How does a small protein cover an exposed patch of greasy side chains while satisfying the charges and backbone groups around it? That was the problem posed by this site on acylphosphatase from Bacteroidota, where a helix lay between partly polar loops.

The target had this sequence: MVKHYDITLYYESQIEGFRFSIMAKALQLNITGYVRRQLSDCVFIEAEGEEKELEEFIAWCKKGPLGTQITNVDFTEGEVKGFQTFEIQHR

The starting design was a helical minibinder of 68 residues: SLLEDLQRVLAEMDGMTAQELARVIRRIKAGADPAYHPQLKYIGDALEYPGDKKEARASMRILVGILQ

The two are predicted to dock like this:
């Protein structure tokens, strides 16, 4: 059963490939949605997939993609929107 | 293989422009397993606009790690 999470991932510093690593992990877990910059110290993710894969994805985010220091991870279940792939948005 | 292609690009890219690299990545993507097209598209797009070789290098290193 597909579920939806809104995730805000806070970090101390930017590193090249950070959003790419998030996309690559999501694709490995069959997660659809997107990642975009929200503020200078955080990114916003809408992620849809099976509960087990979403839990694994959130746990992975908490560990810090590419060794980035993660200061906080906020996540909230939401309504499924039906994303078809996982993209990096440039808003 | 995709792995060997990306390793060669990483070894040689310092001597290439972002535009030249974008063309190489596009050719690699055309021959690669469709499962990796989103990652390769992102890498190519970063090279085409804004021409960000640093982001492309970091992304290719991540993808190489996945393929190993």
């Amino acid at each position: 059963m597909v579920k939806h999470y809104d995730i805000t991932l806070y970090y101390e510093s930017q590193i090249e490939g950070f959003r790419f690593s998030i996309m690559a992990k999501a694709l490995q877990l069959n997660i659809t949605g997107y990642v975009r910059r929200q503020l200078s110290d955080c990114v916003f993710i809408e992620a849809e997939g099976e509960e087990k894969e979403l839990e694994e994805f959130i746990a992975w985010c908490k560990k810090g993609p590419l060794g980035t220091q993660i200061t906080n991870v906020d996540f909230t279940e939401g309504e499924v929107k039906g994303f078809q792939t996982f993209e990096i948005q440039h808003r | 293989s995709l792995l060997e292609d990306l390793q060669r690009v990483l070894a040689e890219m310092d001597g290439m422009t972002a535009q030249e690299l974008a063309r190489v990545i596009r050719r690699i993507k055309a021959g690669a397993d469709p499962a990796y097209h989103p990652q390769l598209k992102y890498i190519g797009d970063a090279l085409e606009y804004p021409g960000d070789k640093k982001e492309a290098r970091a992304s290719m290193r991540i993808l190489v790690g996945i393929l190993q």

However plausible they seem, all the structures and binding effects here were computed, and none was measured.

We began with Pro38Val and Lys54Arg. Pro38, on the binder's third helix, rested against target Leu27, and Lys54, on its fourth, against target Glu16. Applied to this binder, the pair was predicted to be neutral for binding. The valine kept the leucine contact and the arginine added a salt bridge to the glutamate, perhaps too exposed to water to be worth much. Neither change was kept.

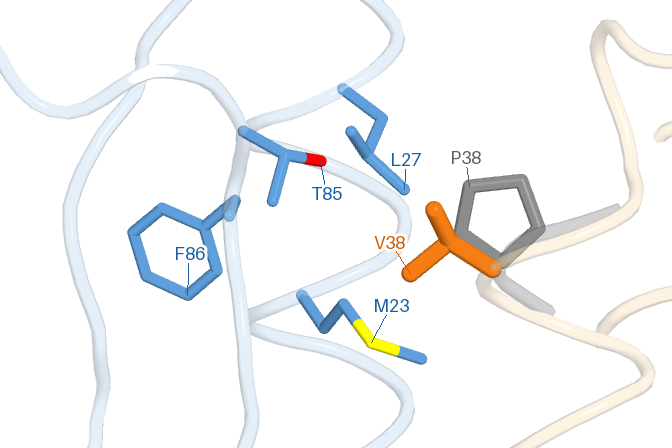
Pro38Val is shown with the old side chain gray, the new one orange, and target Met23, Leu27, Thr85 and Phe86 blue. Throughout, dashed lines are the polar contacts of just the one model drawn; the discussion ignores those that don't recur across predictions.

The next mutant combined Ala58Gln and Ser59Ala, where the old residues touched target Glu16 and Phe20, respectively. The predicted hold on the target was looser. Both replacements kept those partners, so the contacts did not explain the loss.

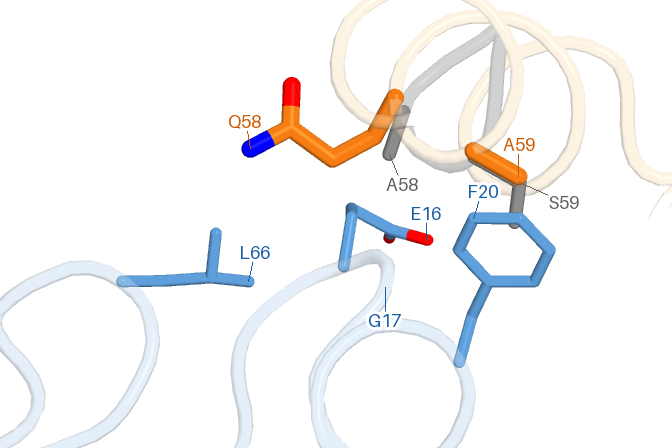
Ala58Gln and Ser59Ala are shown with target Glu16, Gly17, Phe20 and Leu66.

Ser59Glu and Leu63Ile replaced two binder residues that lay against target Phe20. Predicted binding worsened sharply, and the binder could no longer be placed with confidence. Burying a charge beside an aromatic ring may have been costly, though the branched isoleucine could also have fitted poorly.

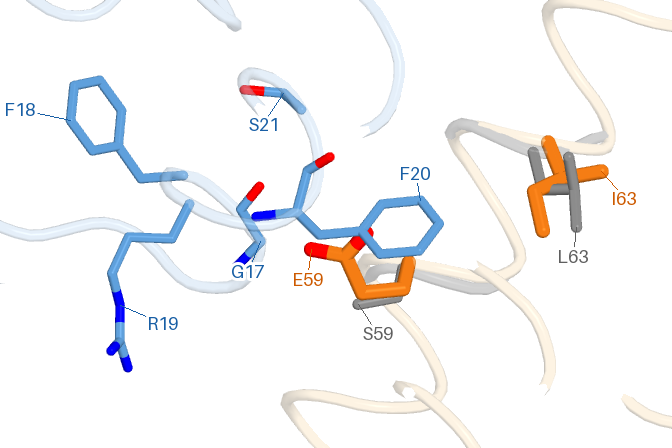
Ser59Glu and Leu63Ile are laid onto the earlier design's pose, beside target residues Gly17 through Ser21.

Tyr42Leu came alone, replacing a ring that touched target Phe20, Met23 and Ile88. The prediction was for much weaker binding than with the starting design. No reliable arrangement emerged, which suggested that the shorter leucine could not span the target's helix and neighboring loop as tyrosine had.

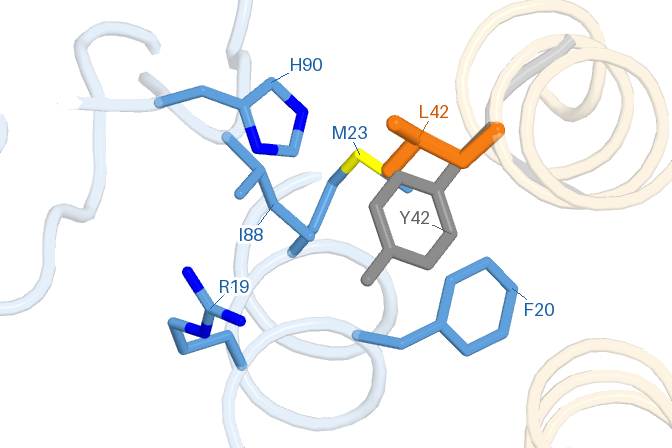
Tyr42Leu is shown among target Arg19, Phe20, Met23, Ile88 and His90.

Then came Pro38Asn with Pro50Asp. The first proline touched target Leu27, while the second had no lasting partner. Together the changes were predicted to benefit binding, and this became the best design so far. Binder Asn38 brushed target Thr85, Phe86 and Glu87, and binder Asp50 formed a salt bridge with target Arg91. Elsewhere, binder Ile66 gained target Ala24, and binder Tyr42 lost target Met23. The new polar contacts may have helped, as may removing prolines from a helix, but neither change could be credited alone.

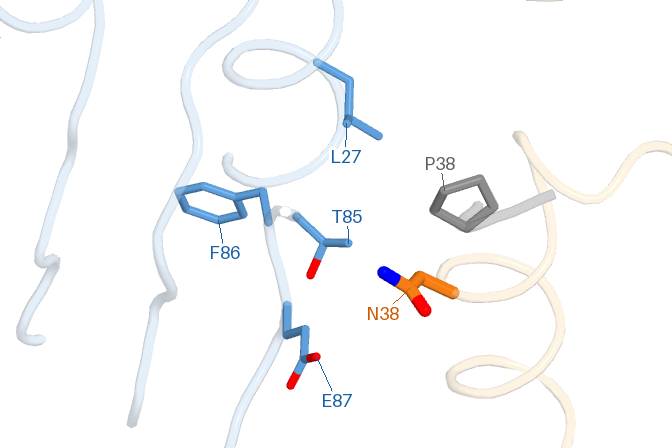
Pro38Asn is shown with target Leu27, Thr85, Phe86 and Glu87.

On that new background, Asp50Leu and Ser59Thr altered the binder's partner for target Arg91 and a neighbor of target Phe20. The modelled hold was far looser, with no trustworthy placement. Leucine could not form the salt bridge, and threonine's extra methyl may have crowded the ring or strained the helix.

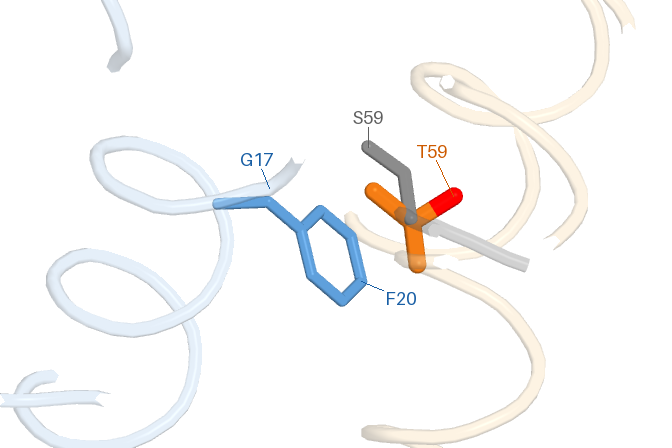
Ser59Thr is shown with target Gly17 and Phe20.

Lys54Leu and Ser59Gln changed residues that met target Glu16 and Phe20, respectively. Computed binding worsened greatly. The leucine scarcely reached the glutamate, while the glutamine stayed against the ring. Binder Tyr42 regained target Met23 and hydrogen-bonded to the backbone of target Ile88, but binder Gln39, Leu63 and Ile66 lost target Met23, Phe20 and Ala24, respectively. A longer side chain at binder position 59 may have shifted the whole interface, although its effect was not isolated.

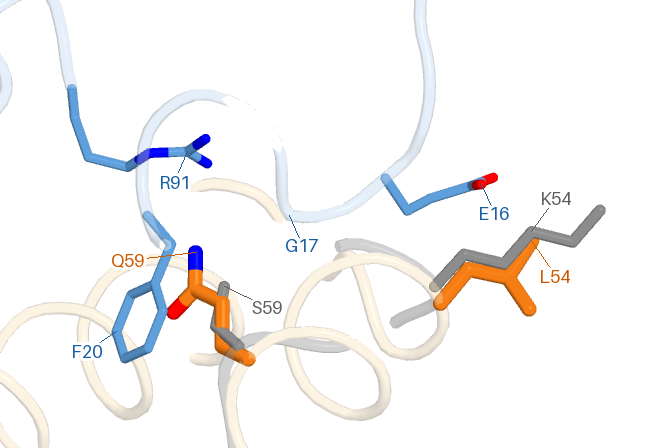
Ser59Gln and Lys54Leu are shown with target Glu16, Gly17, Phe20 and Arg91.

Next were Asn38Glu and Ala58Ser. The asparagine had grazed the target loop from Thr85 to Glu87, and the alanine had touched target Glu16. Binding was predicted to be greatly weakened relative to the best design so far. The new glutamate met target Thr85, and the serine kept the alanine's partner. Among other shifts, binder Lys54 gained a salt bridge to target Glu16, while binder Glu55 lost its hydrogen bond to the backbone of target Gly17. That loss, or placing an acid near target Glu87, may have outweighed the gain.

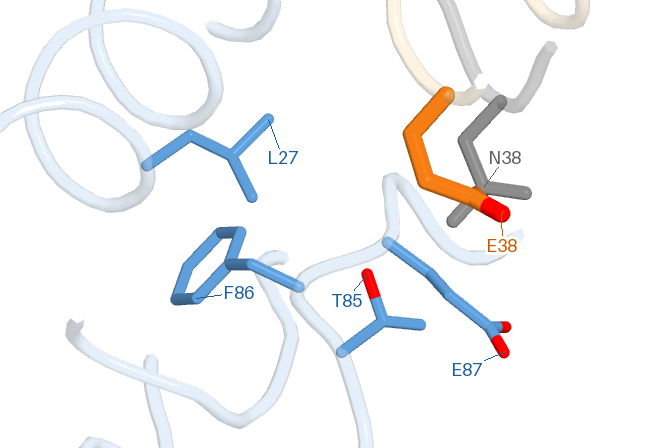
Asn38Glu is shown with target Leu27, Thr85, Phe86 and Glu87.

Ile43Tyr replaced another of the binder's contacts with target Phe20. This change was predicted to be highly detrimental to binding, and it left no dependable model of the complex. The space beside the target's ring was probably too small for tyrosine, or unsuited to its hydroxyl.

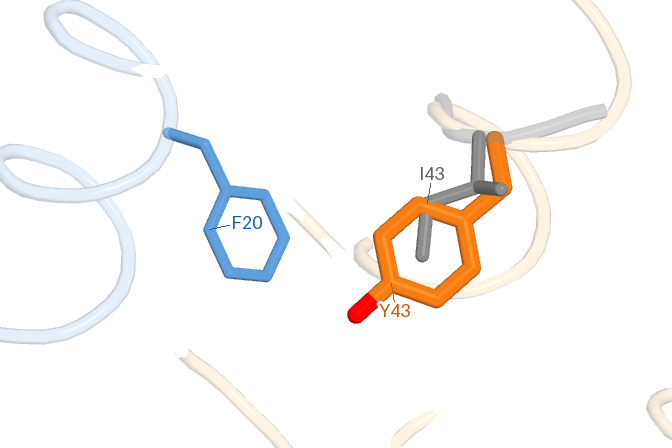
Ile43Tyr is shown beside target Phe20.

Asp45Gln removed a binder charge that only skimmed target Arg91. The predicted hold was tighter, and the change was carried forward. The glutamine had no steady partner itself, but binder Lys41 gained a salt bridge with target Glu87. One possible reading was that the aspartate, a helical turn away, had been competing for that lysine.

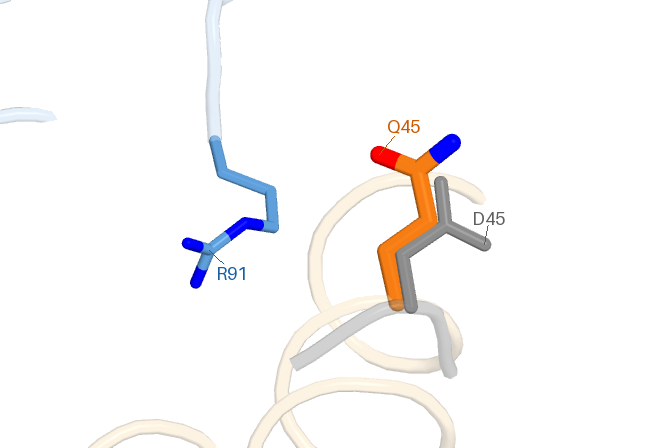
Asp45Gln is shown beside target Arg91.

Asn38Val followed. By now the asparagine was hydrogen-bonded to target Thr85 and the backbone of target Phe86. With valine, predicted binding worsened. It made only glancing contacts, and although binder Gln39 gained target Leu27, binder Tyr36, Lys41 and Ile66 lost target Leu27, Glu87 and Ala24, respectively. Valine's side chain could offer no hydrogen bonds, which likely loosened the grip on the loop.

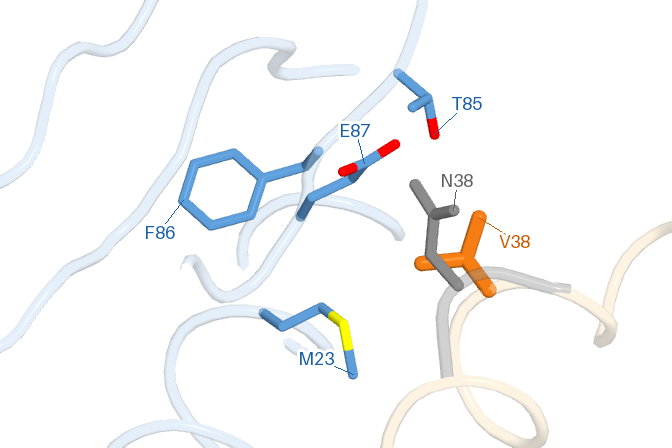
Asn38Val is shown with target Met23, Thr85, Phe86 and Glu87.

Gln39Met changed a binder residue lying against target Phe20 and Met23. The prediction left binding about level with the best design so far. Methionine kept those partners and also reached target Ala24 and Leu27, but the wider nonpolar coverage evidently brought too little, and the change was set aside.

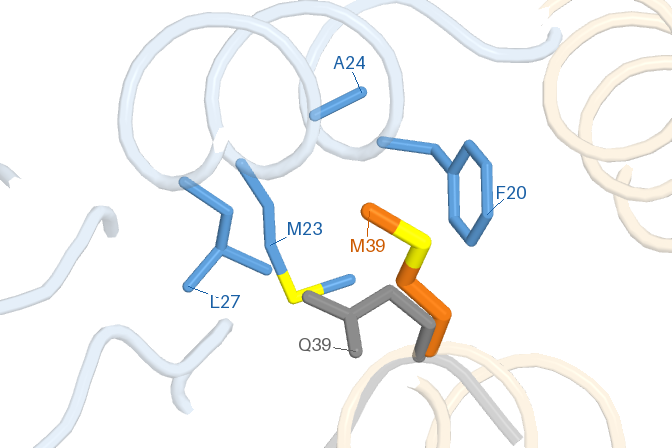
Gln39Met is shown with target Phe20, Met23, Ala24 and Leu27.

Another mutant paired Asp5Ser with Ala35Lys. The aspartate, in the binder's first helix, had no stable target contact, and the alanine just grazed target Leu27. The pair was predicted to be neutral and was not kept. Neither new residue engaged the target. Binder Gln39 took over target Leu27 from binder Tyr36, and binder Ile66 lost target Ala24, shifts that may have roughly cancelled.

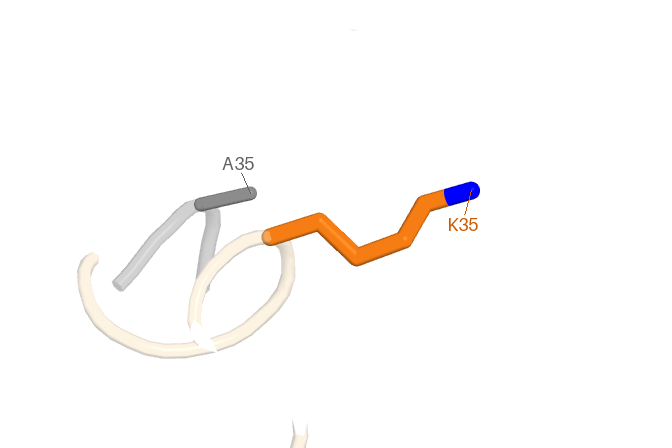
Ala35Lys is shown with no target residue near enough to draw.

Ser1Met altered the binder's first residue, which made no sustained contact with the target. The computed hold was looser. Methionine found no partner either, so the contacts offered no explanation.

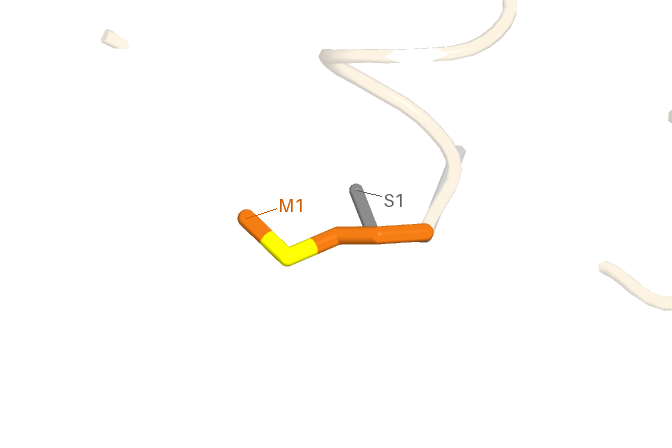
Ser1Met is shown with no target residue close enough to include.

Asn38Val was then combined with Gln45Asp. The asparagine bonded to target Thr85 and Phe86, while the glutamine had no regular partner. Predicted binding worsened. The valine touched the target only lightly, the aspartate made no steady contact, and the salt bridge from binder Lys41 to target Glu87 disappeared. The losses matched those with valine alone, again pointing to the missing hydrogen bonds.

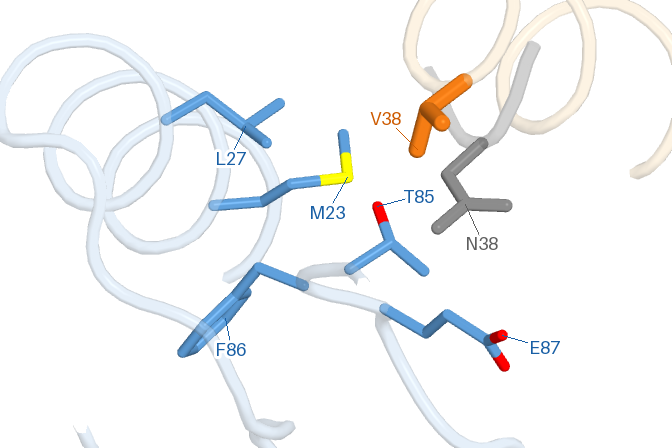
Asn38Val is shown with target Met23, Leu27, Thr85, Phe86 and Glu87.

Lys54Arg was tried by itself, where the lysine leaned on target Glu16. Binding was predicted to be essentially unchanged, and lysine stayed. Arginine once more made a salt bridge to that glutamate, perhaps gaining only about as much as it cost to pull the charges from water.

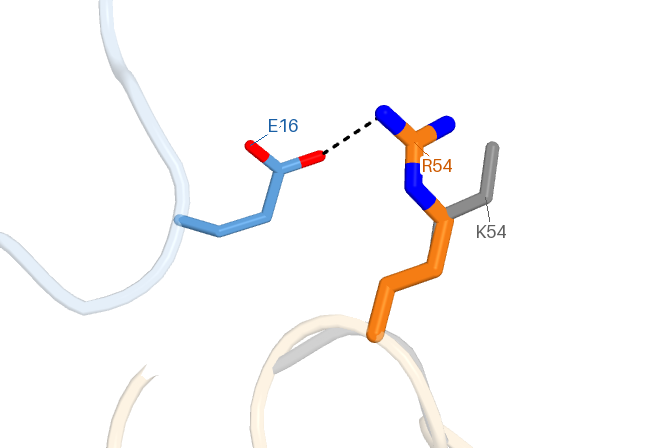
Lys54Arg is shown beside target Glu16.

Asn38His came with Asp50Ser. The asparagine held target Thr85 and Phe86, whereas the aspartate by this stage had no steady target contact. These changes were predicted to be strongly detrimental, and no convincing placement was found. The bulkier histidine may not have fitted the loop, though the serine could have contributed.

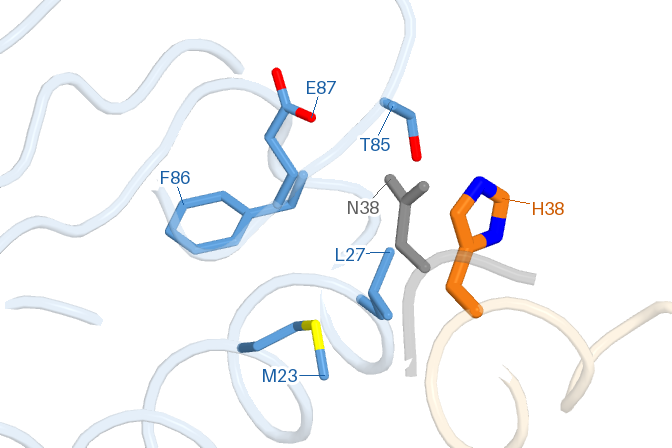
Asn38His is shown with target Met23, Leu27, Thr85, Phe86 and Glu87.

Ala35Lys and Gln39Met were then made together. The alanine lightly touched target Leu27, and the glutamine met target Phe20 and Met23. The predicted hold was tighter, and both changes were kept. The lysine only brushed the leucine, while the methionine spread across target Phe20, Met23, Ala24 and Leu27. A flexible, nonpolar side chain plausibly suited that greasy helix face. Yet methionine had made the same contacts alone without a gain, and the lysine had appeared in a neutral mutant, so the contacts did not reveal why the combination helped.

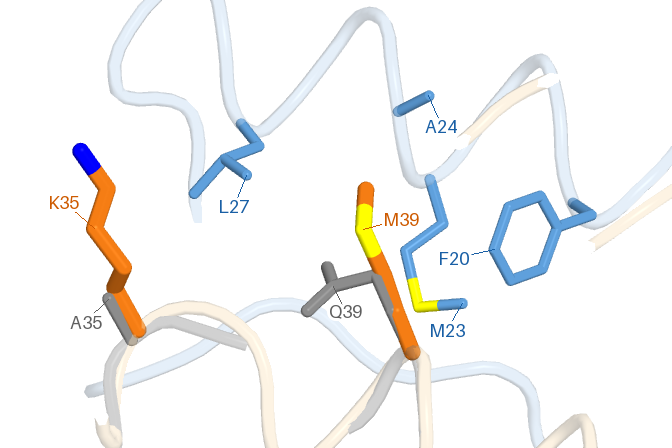
Gln39Met and Ala35Lys are shown with target Phe20, Met23, Ala24 and Leu27.

From there came Tyr42Phe and Ala58Leu. The tyrosine touched target Phe20, Ile88 and His90, and the alanine target Glu16. Modelled binding worsened. Phenylalanine lost the histidine contact. Leucine additionally reached target Gly17, while binder Glu55 lost its hydrogen bond there and binder Ile62 lost target Gly17 and Leu66. Binder Ile66 gained target Gln28, but binder Asp52 came close to the like charge of target Glu16. Either the missing hydroxyl or crowding by leucine could have been responsible.

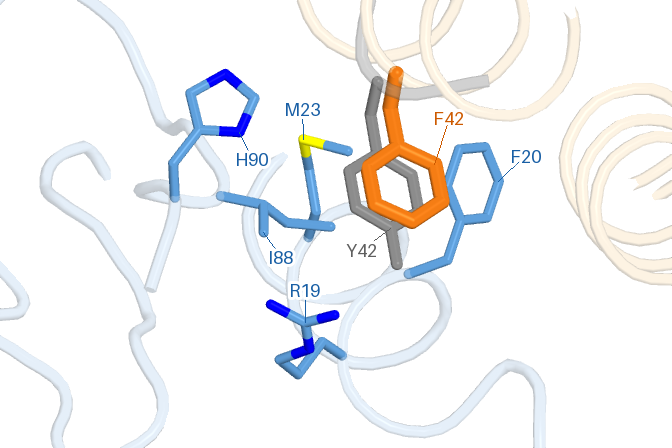
Tyr42Phe is shown among target Arg19, Phe20, Met23, Ile88 and His90.

The best design overall therefore carried Ala35Lys, Pro38Asn, Gln39Met, Asp45Gln and Pro50Asp. It was predicted to bind far better than the starting design, with a confidently modelled interface.

Its sequence was: SLLEDLQRVLAEMDGMTAQELARVIRRIKAGADPKYHNMLKYIGQALEYDGDKKEARASMRILVGILQ

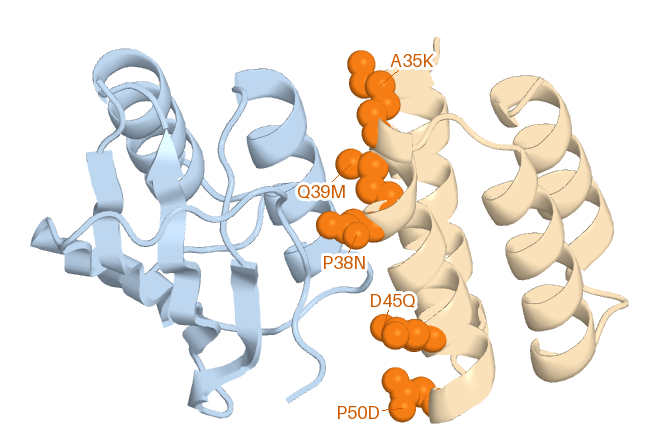
The whole final complex is shown with the target pale blue, the binder pale orange, and side chains that differ from the start as orange spheres.

So what did this target want? The predictions favored a close fit around target Phe20, built from binder Met39, Tyr42, Ile43, Ser59, Ile62 and Leu63, with binder Tyr36 and Ile66 covering target Leu27 and Ala24. On the binder, they preferred tyrosine to leucine at 42 and isoleucine to tyrosine at 43, and rewarded methionine at 39 only alongside Lys35. Small residues looked safest at 58 and 59, since every mutant that altered either did worse, though each carried two changes.

Around that core, the predictions favored well-placed polar groups: binder Asn38 bonding to target Thr85 and the Phe86 backbone, binder Glu55 to the backbone of target Gly17, and binder Lys41 pairing with target Glu87, helped by a neutral glutamine at binder position 45. They argued against adding bulk or charge beside target Phe20 and against giving up the asparagine at the loop, and they offered no reward for simply adding a salt bridge to target Glu16.